Q: The target is the cell division protein BolA from Alteromonadaceae: MNLDEIKSLLAEAIEHEELTVEHEDNYYLAITIVSPLFEGLRSVKRQQMVYQPLNAMIADGTIHAVKIKAFTAEEWRMHKKLNF

The starting nanobody, numbered sequentially, is: QVQLVESGGGLVQAGGSLRLSCAASGNIASIRTMGWYRQTPGSQRELVATIIDIRGGGAGNTNYVDSVKGRFTISGDNAKNTVYLQMSSLKPEDTAVYYCNLANMPPGTGDAYFYWGQGTQVTVSS

A: Every structure and outcome here is a computed view of the interface, with no laboratory measurement behind it.

Q: What does I52V+F114W do to the nanobody?

A: The pair is predicted to be strongly deleterious, and no reliable pose emerges. In the starting design, I52 in CDR2 rests against the target's V44, K45 and Q48. F114 in CDR3 nestles among the target's Y51, I58, A65 and V66, and forms a backbone hydrogen bond with its H64. Valine may reach too little or tryptophan too far, but this trial cannot separate them.

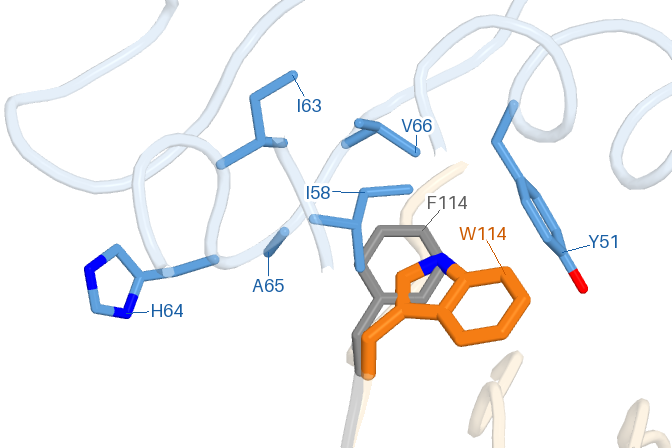
F114W is overlaid on the earlier pose near Y51, I58 and V66, with the old side chain gray, the new one orange and target residues blue. Each close-up shows one of several predicted models, with close polar atoms joined by dashes; only those that persist from model to model count as bonds in the text.

Q: And T109I+F114W?

A: This is predicted to diminish binding sharply, again leaving the pose uncertain. Originally, T109 in CDR3 hydrogen-bonds through its backbone to the target's K67. Both pairs share the tryptophan, which casts suspicion on it without isolating its effect.

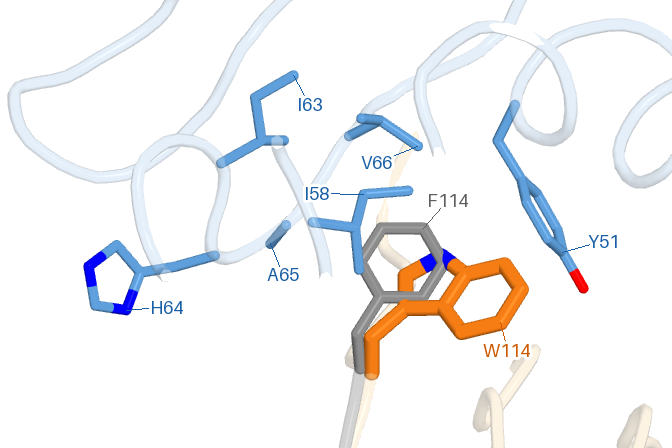
F114W is superimposed on the earlier pose beside the target's Y51, I58 and A65.

Q: How does G110E, in CDR3, fare?

A: It is predicted to be deleterious. Glutamate keeps glycine's backbone hydrogen bond with the target's I68 and adds contact with its K69. However, the binder's T109 loses its bond to K67, and its A112 leaves the target's Y51. A side chain here may disturb the surrounding loop.

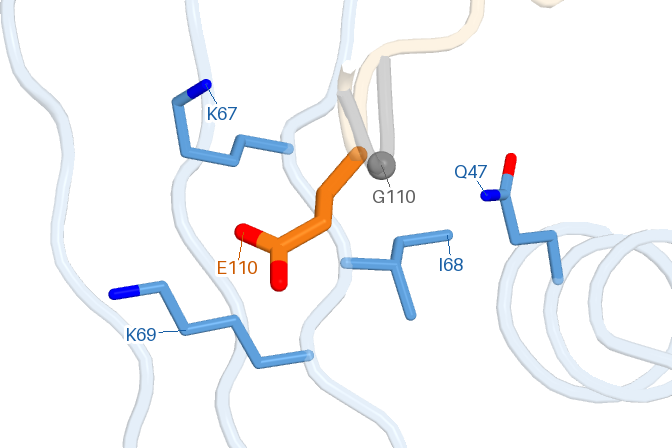
G110E is shown with the target's Q47, K67, I68 and K69.

Q: What about T109G?

A: It is predicted to diminish binding greatly, with no dependable pose. Glycine could still make threonine's backbone bond to the target's K67, so that contact does not explain the result. Threonine may help shape the loop.

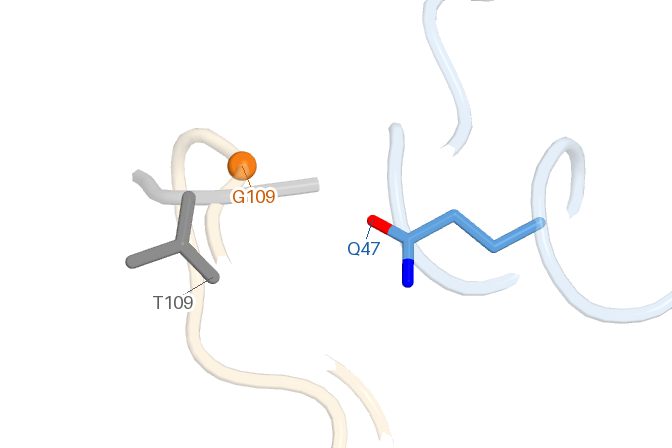
T109G is placed on the earlier pose near the target's Q47.

Q: What happens with F114R?

A: Arginine is predicted to be highly deleterious, and the complex has no convincing arrangement. Phenylalanine sits in a largely hydrophobic patch around the target's Y51, I58 and V66, where burying a charge would probably be costly.

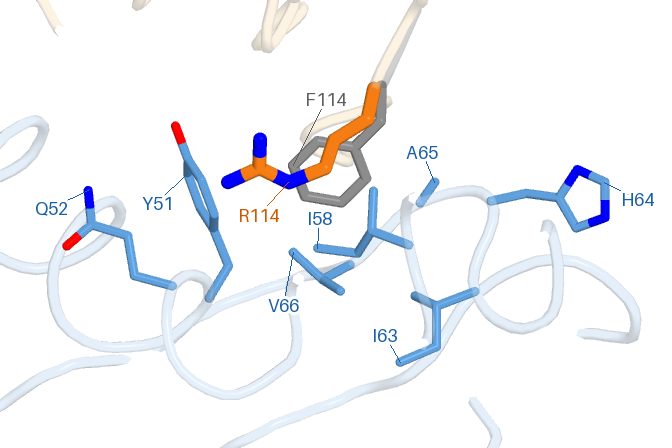
F114R is overlaid on the earlier pose among the target's Y51, Q52, I58 and V66.

Q: And A112I, also in CDR3?

A: This replacement is predicted to be neutral. Isoleucine retains alanine's contact with the target's Y51 and its backbone bond with V66, while adding packing against Q47, V66 and I68. There seems to be room, but filling it brings no evident gain, so the working design remains the starting one.

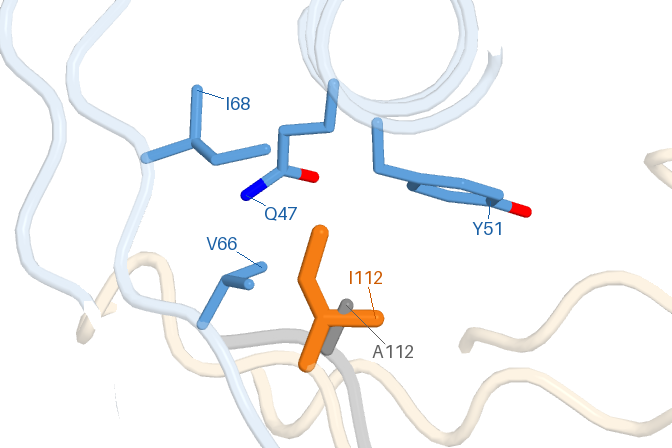
A112I appears beside the target's Q47, Y51, V66 and I68.

Q: What does G110A do?

A: Alanine is predicted to diminish binding. It preserves the backbone bond with the target's I68 and also leans on that residue, yet the binder's T109 and A112 lose the same contacts as with glutamate. Since even a methyl group does this, the loop may need a backbone shape that comes most easily to glycine.

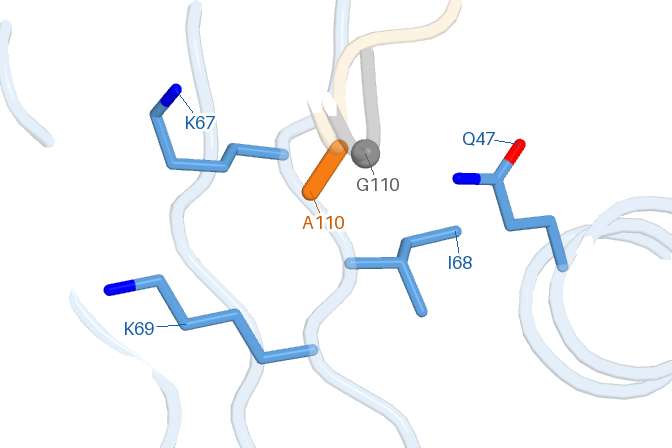
G110A is shown near the target's Q47, K67, I68 and K69.

Q: How about F114L?

A: Leucine is predicted to be severely deleterious, giving no trustworthy pose. It is hydrophobic, but smaller than phenylalanine and without a flat ring to set against the target's Y51 and I58. Greasiness alone is apparently insufficient.

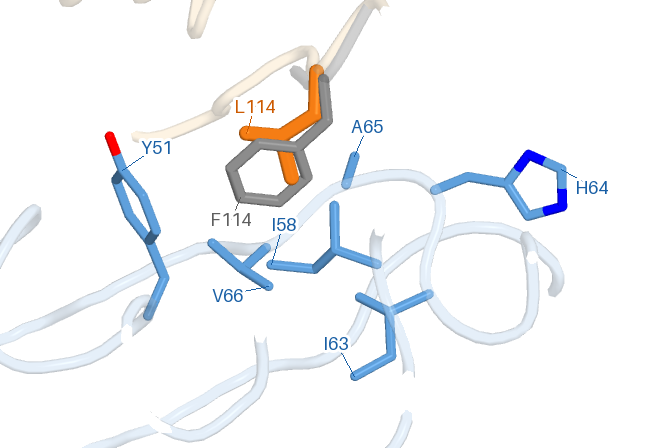
F114L is laid over the earlier pose by the target's Y51, I58 and V66.

Q: And F114M?

A: It is predicted to diminish binding steeply, and the pose is unresolved. Methionine is nonpolar and flexible, but probably cannot reproduce the rigid ring's fit among the target's Y51, I58, A65 and V66.

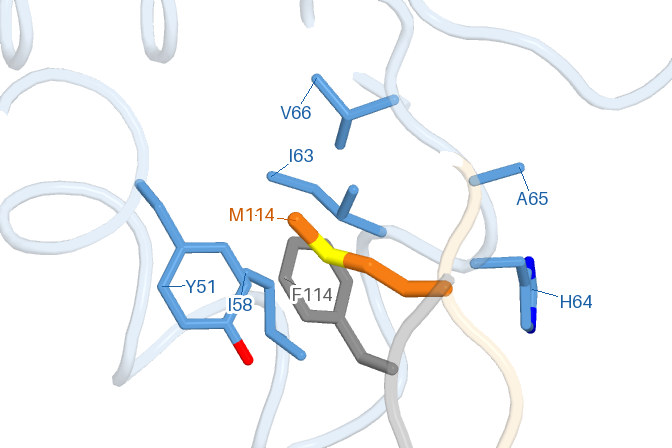
F114M is drawn with the target's Y51, I58, A65 and V66.

Q: What comes of F114Y?

A: Tyrosine is also predicted to be strongly deleterious, with no settled pose. It keeps the ring and adds only a hydroxyl, which may lack space or a hydrogen-bonding partner. The target's patch seems selective for both shape and polarity.

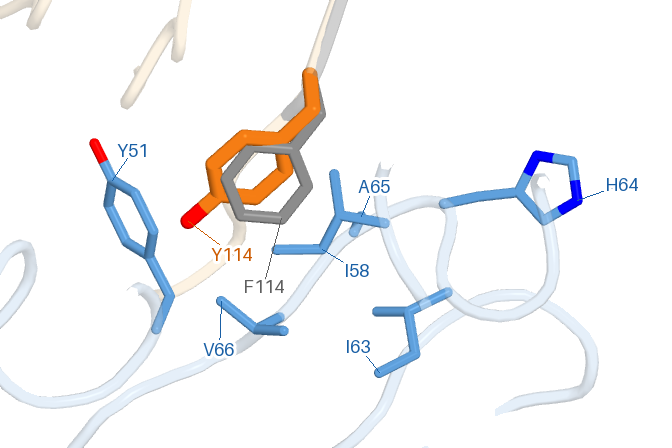
F114Y is superimposed on the earlier pose near the target's Y51, I58 and I63.

Q: What does I31T do in CDR1?

A: It is predicted to be beneficial, and joins the working design. Isoleucine lies against the target's V44, whereas threonine makes no consistent contact in this trial. The contacts do not explain the gain, though a smaller, polar residue may suit a partly exposed position.

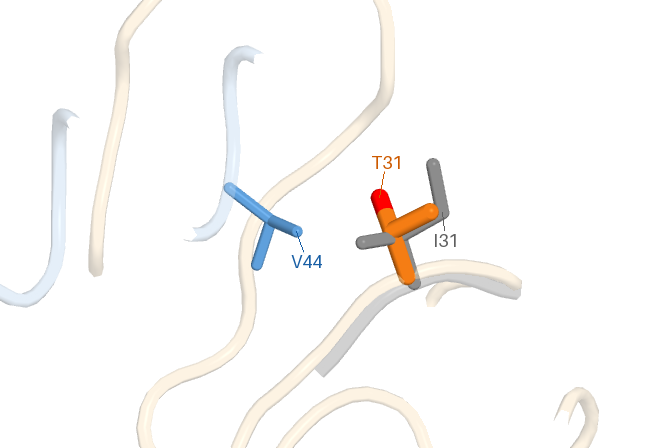
I31T is shown beside the target's V44.

Q: And T33V, in the same loop?

A: Valine is predicted to boost binding, so it is carried forward with I31T. Threonine only grazes the target's V44, Q48 and Y51, while valine settles against Q48. Swapping a hydroxyl for a methyl plausibly improves the fit to this helix, although the binder's G110 loses a backbone bond that the previous working design makes to the target's Q47.

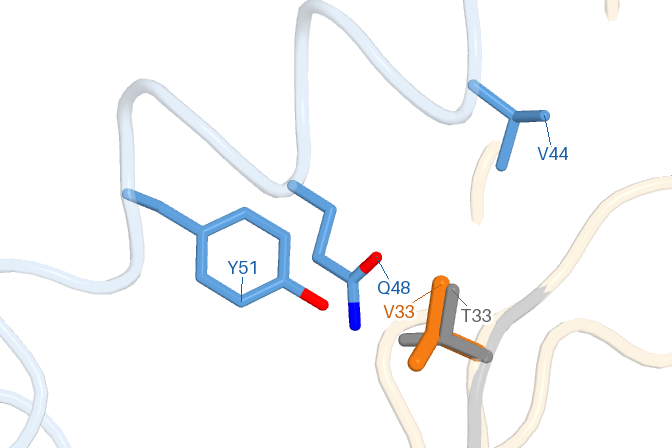
T33V appears with the target's V44, Q48 and Y51.

Q: How does A112I fare on this working design?

A: Once more it is predicted to be neutral, and alanine stays. Isoleucine adds the same packing as before, and the binder's G110 regains its bond to Q47. Meanwhile, the binder's M105, T109 and F114 lose contacts with the target's Y51, K67 and H64, respectively. The gains and losses may cancel.

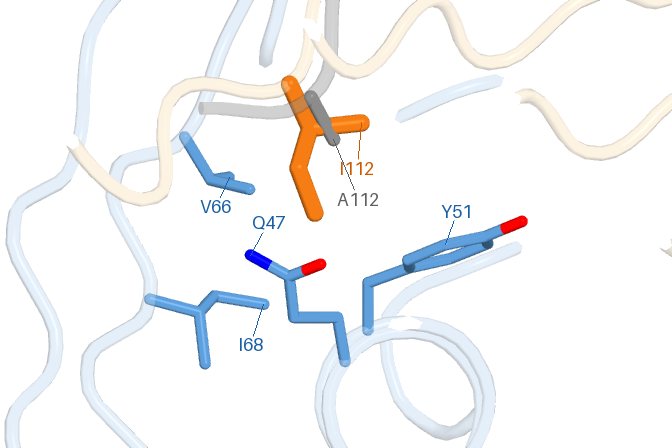
A112I is drawn among the target's Q47, Y51, V66 and I68.

Q: What about I54D+D111I?

A: Together they are predicted to be beneficial, and both enter the working design. In CDR2, I54 has no lasting contact, whereas aspartate forms a salt bridge with the target's R42 and touches its V44. In CDR3, D111 gives up a salt bridge with the target's K67 and hydrogen bonds to its Y28 and Q47. Isoleucine instead packs against Y28 and K67, whose ring and long carbon chain can suit a nonpolar neighbor.

Elsewhere, the binder's F114 trades packing on the target's H64 for I63, while T109 loses its K67 bond and A112 its Y51 contact. Neither replacement can be credited alone.

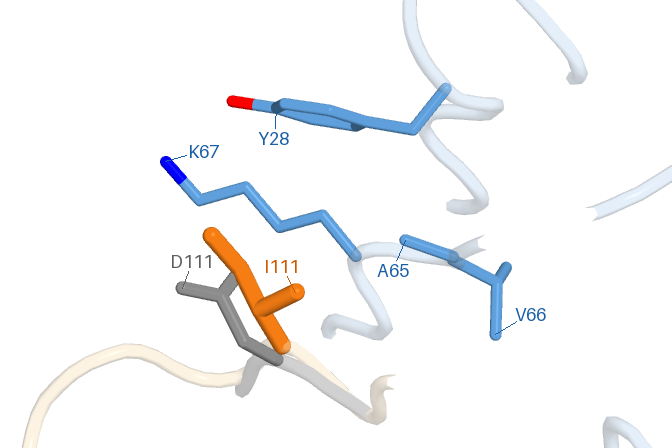
D111I is shown with the target's Y28, A65, V66 and K67.

Q: What follows from I111L?

A: Leucine is predicted to be neutral, so isoleucine is retained. It keeps contact with the target's K67 but loses Y28, while the binder's G110 recovers its Q47 bond and F114 its H64 packing. This position seems to accept either branched hydrophobic shape.

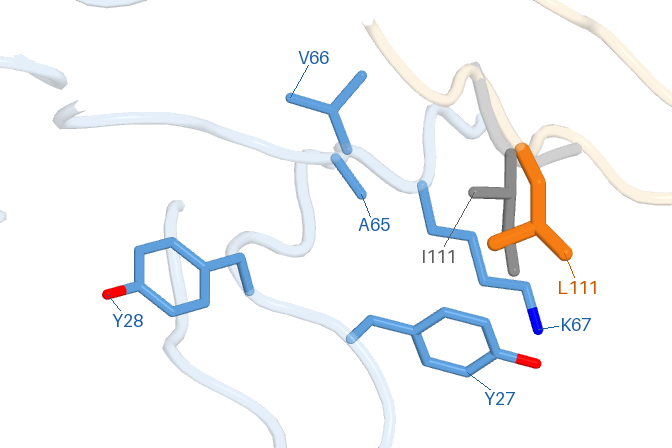
I111L appears near the target's Y27, Y28 and K67.

Q: And Y113D+F114G in CDR3?

A: The combination is predicted to diminish binding substantially, and is not kept. Aspartate maintains tyrosine's contact with the target's A65 and adds a hydrogen bond to its Y27, but glycine merely brushes Y51 and I58. The pose moves: the binder's M105 leaves the target's V44, and framework residue W116 loses its packing and hydrogen bond with I58. Removing the phenylalanine ring is a likely cause given the earlier trials, though aspartate may contribute.

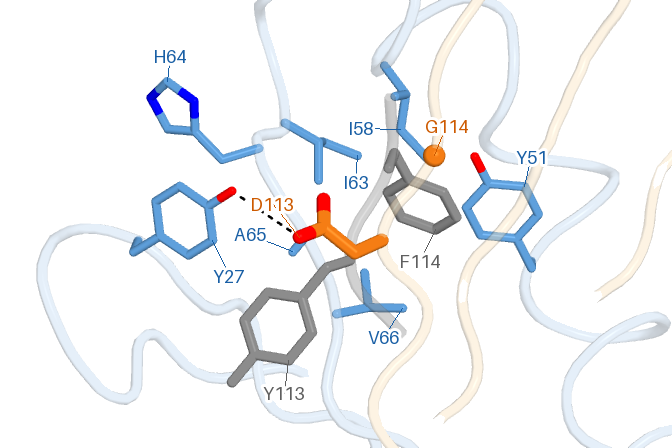
Y113D+F114G is shown with the target's Y27, Y51, I58 and A65.

Q: Which design is best overall?

A: The one carrying I31T+T33V+I54D+D111I is predicted to boost binding greatly over the start, and its modelled interface is confident: QVQLVESGGGLVQAGGSLRLSCAASGNIASTRVMGWYRQTPGSQRELVATIIDDRGGGAGNTNYVDSVKGRFTISGDNAKNTVYLQMSSLKPEDTAVYYCNLANMPPGTGIAYFYWGQGTQVTVSS

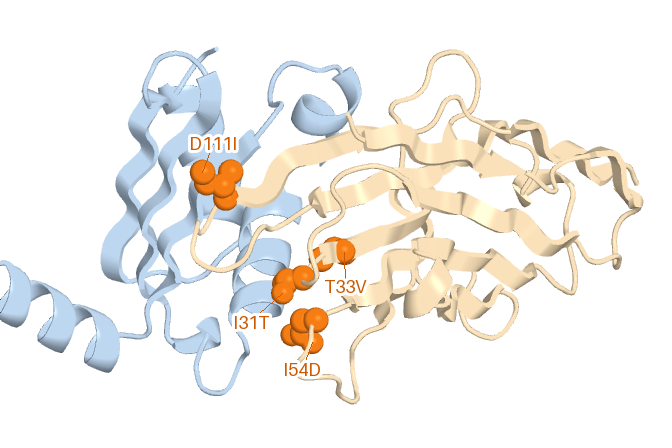
The whole final complex shows the target in pale blue and the binder in pale orange, with side chains that differ from the start as orange spheres.

Q: What does this target want from a binder?

A: The predictions favor phenylalanine at binder position 114, seated among the target's Y51, I58, I63, A65 and V66. Around it, CDR3 follows the target's strand, with backbone bonds from G110 to I68, A112 to V66 and F114 to H64. Glycine is preferred at 110 and threonine at 109. Position 112 accepts alanine or isoleucine, and 111 accepts isoleucine or leucine against the target's K67.

Along the target's helical face, the predictions favor the binder's small T31 by V44, which it touches in the final model, and nonpolar V33 against Q48. An aspartate at 54 facing the target's R42 is favored in combination with I111. The binder's I52 and M105 add nonpolar packing, while its framework residues Y37, T50 and W116 hydrogen-bond to the target's N55, Q48 and I58, though none of these is tested alone.

The predictions argue against replacing F114, even with close relatives, adding a side chain at 110, or removing the one at 109. Extra contacts alone do not reliably raise predicted binding.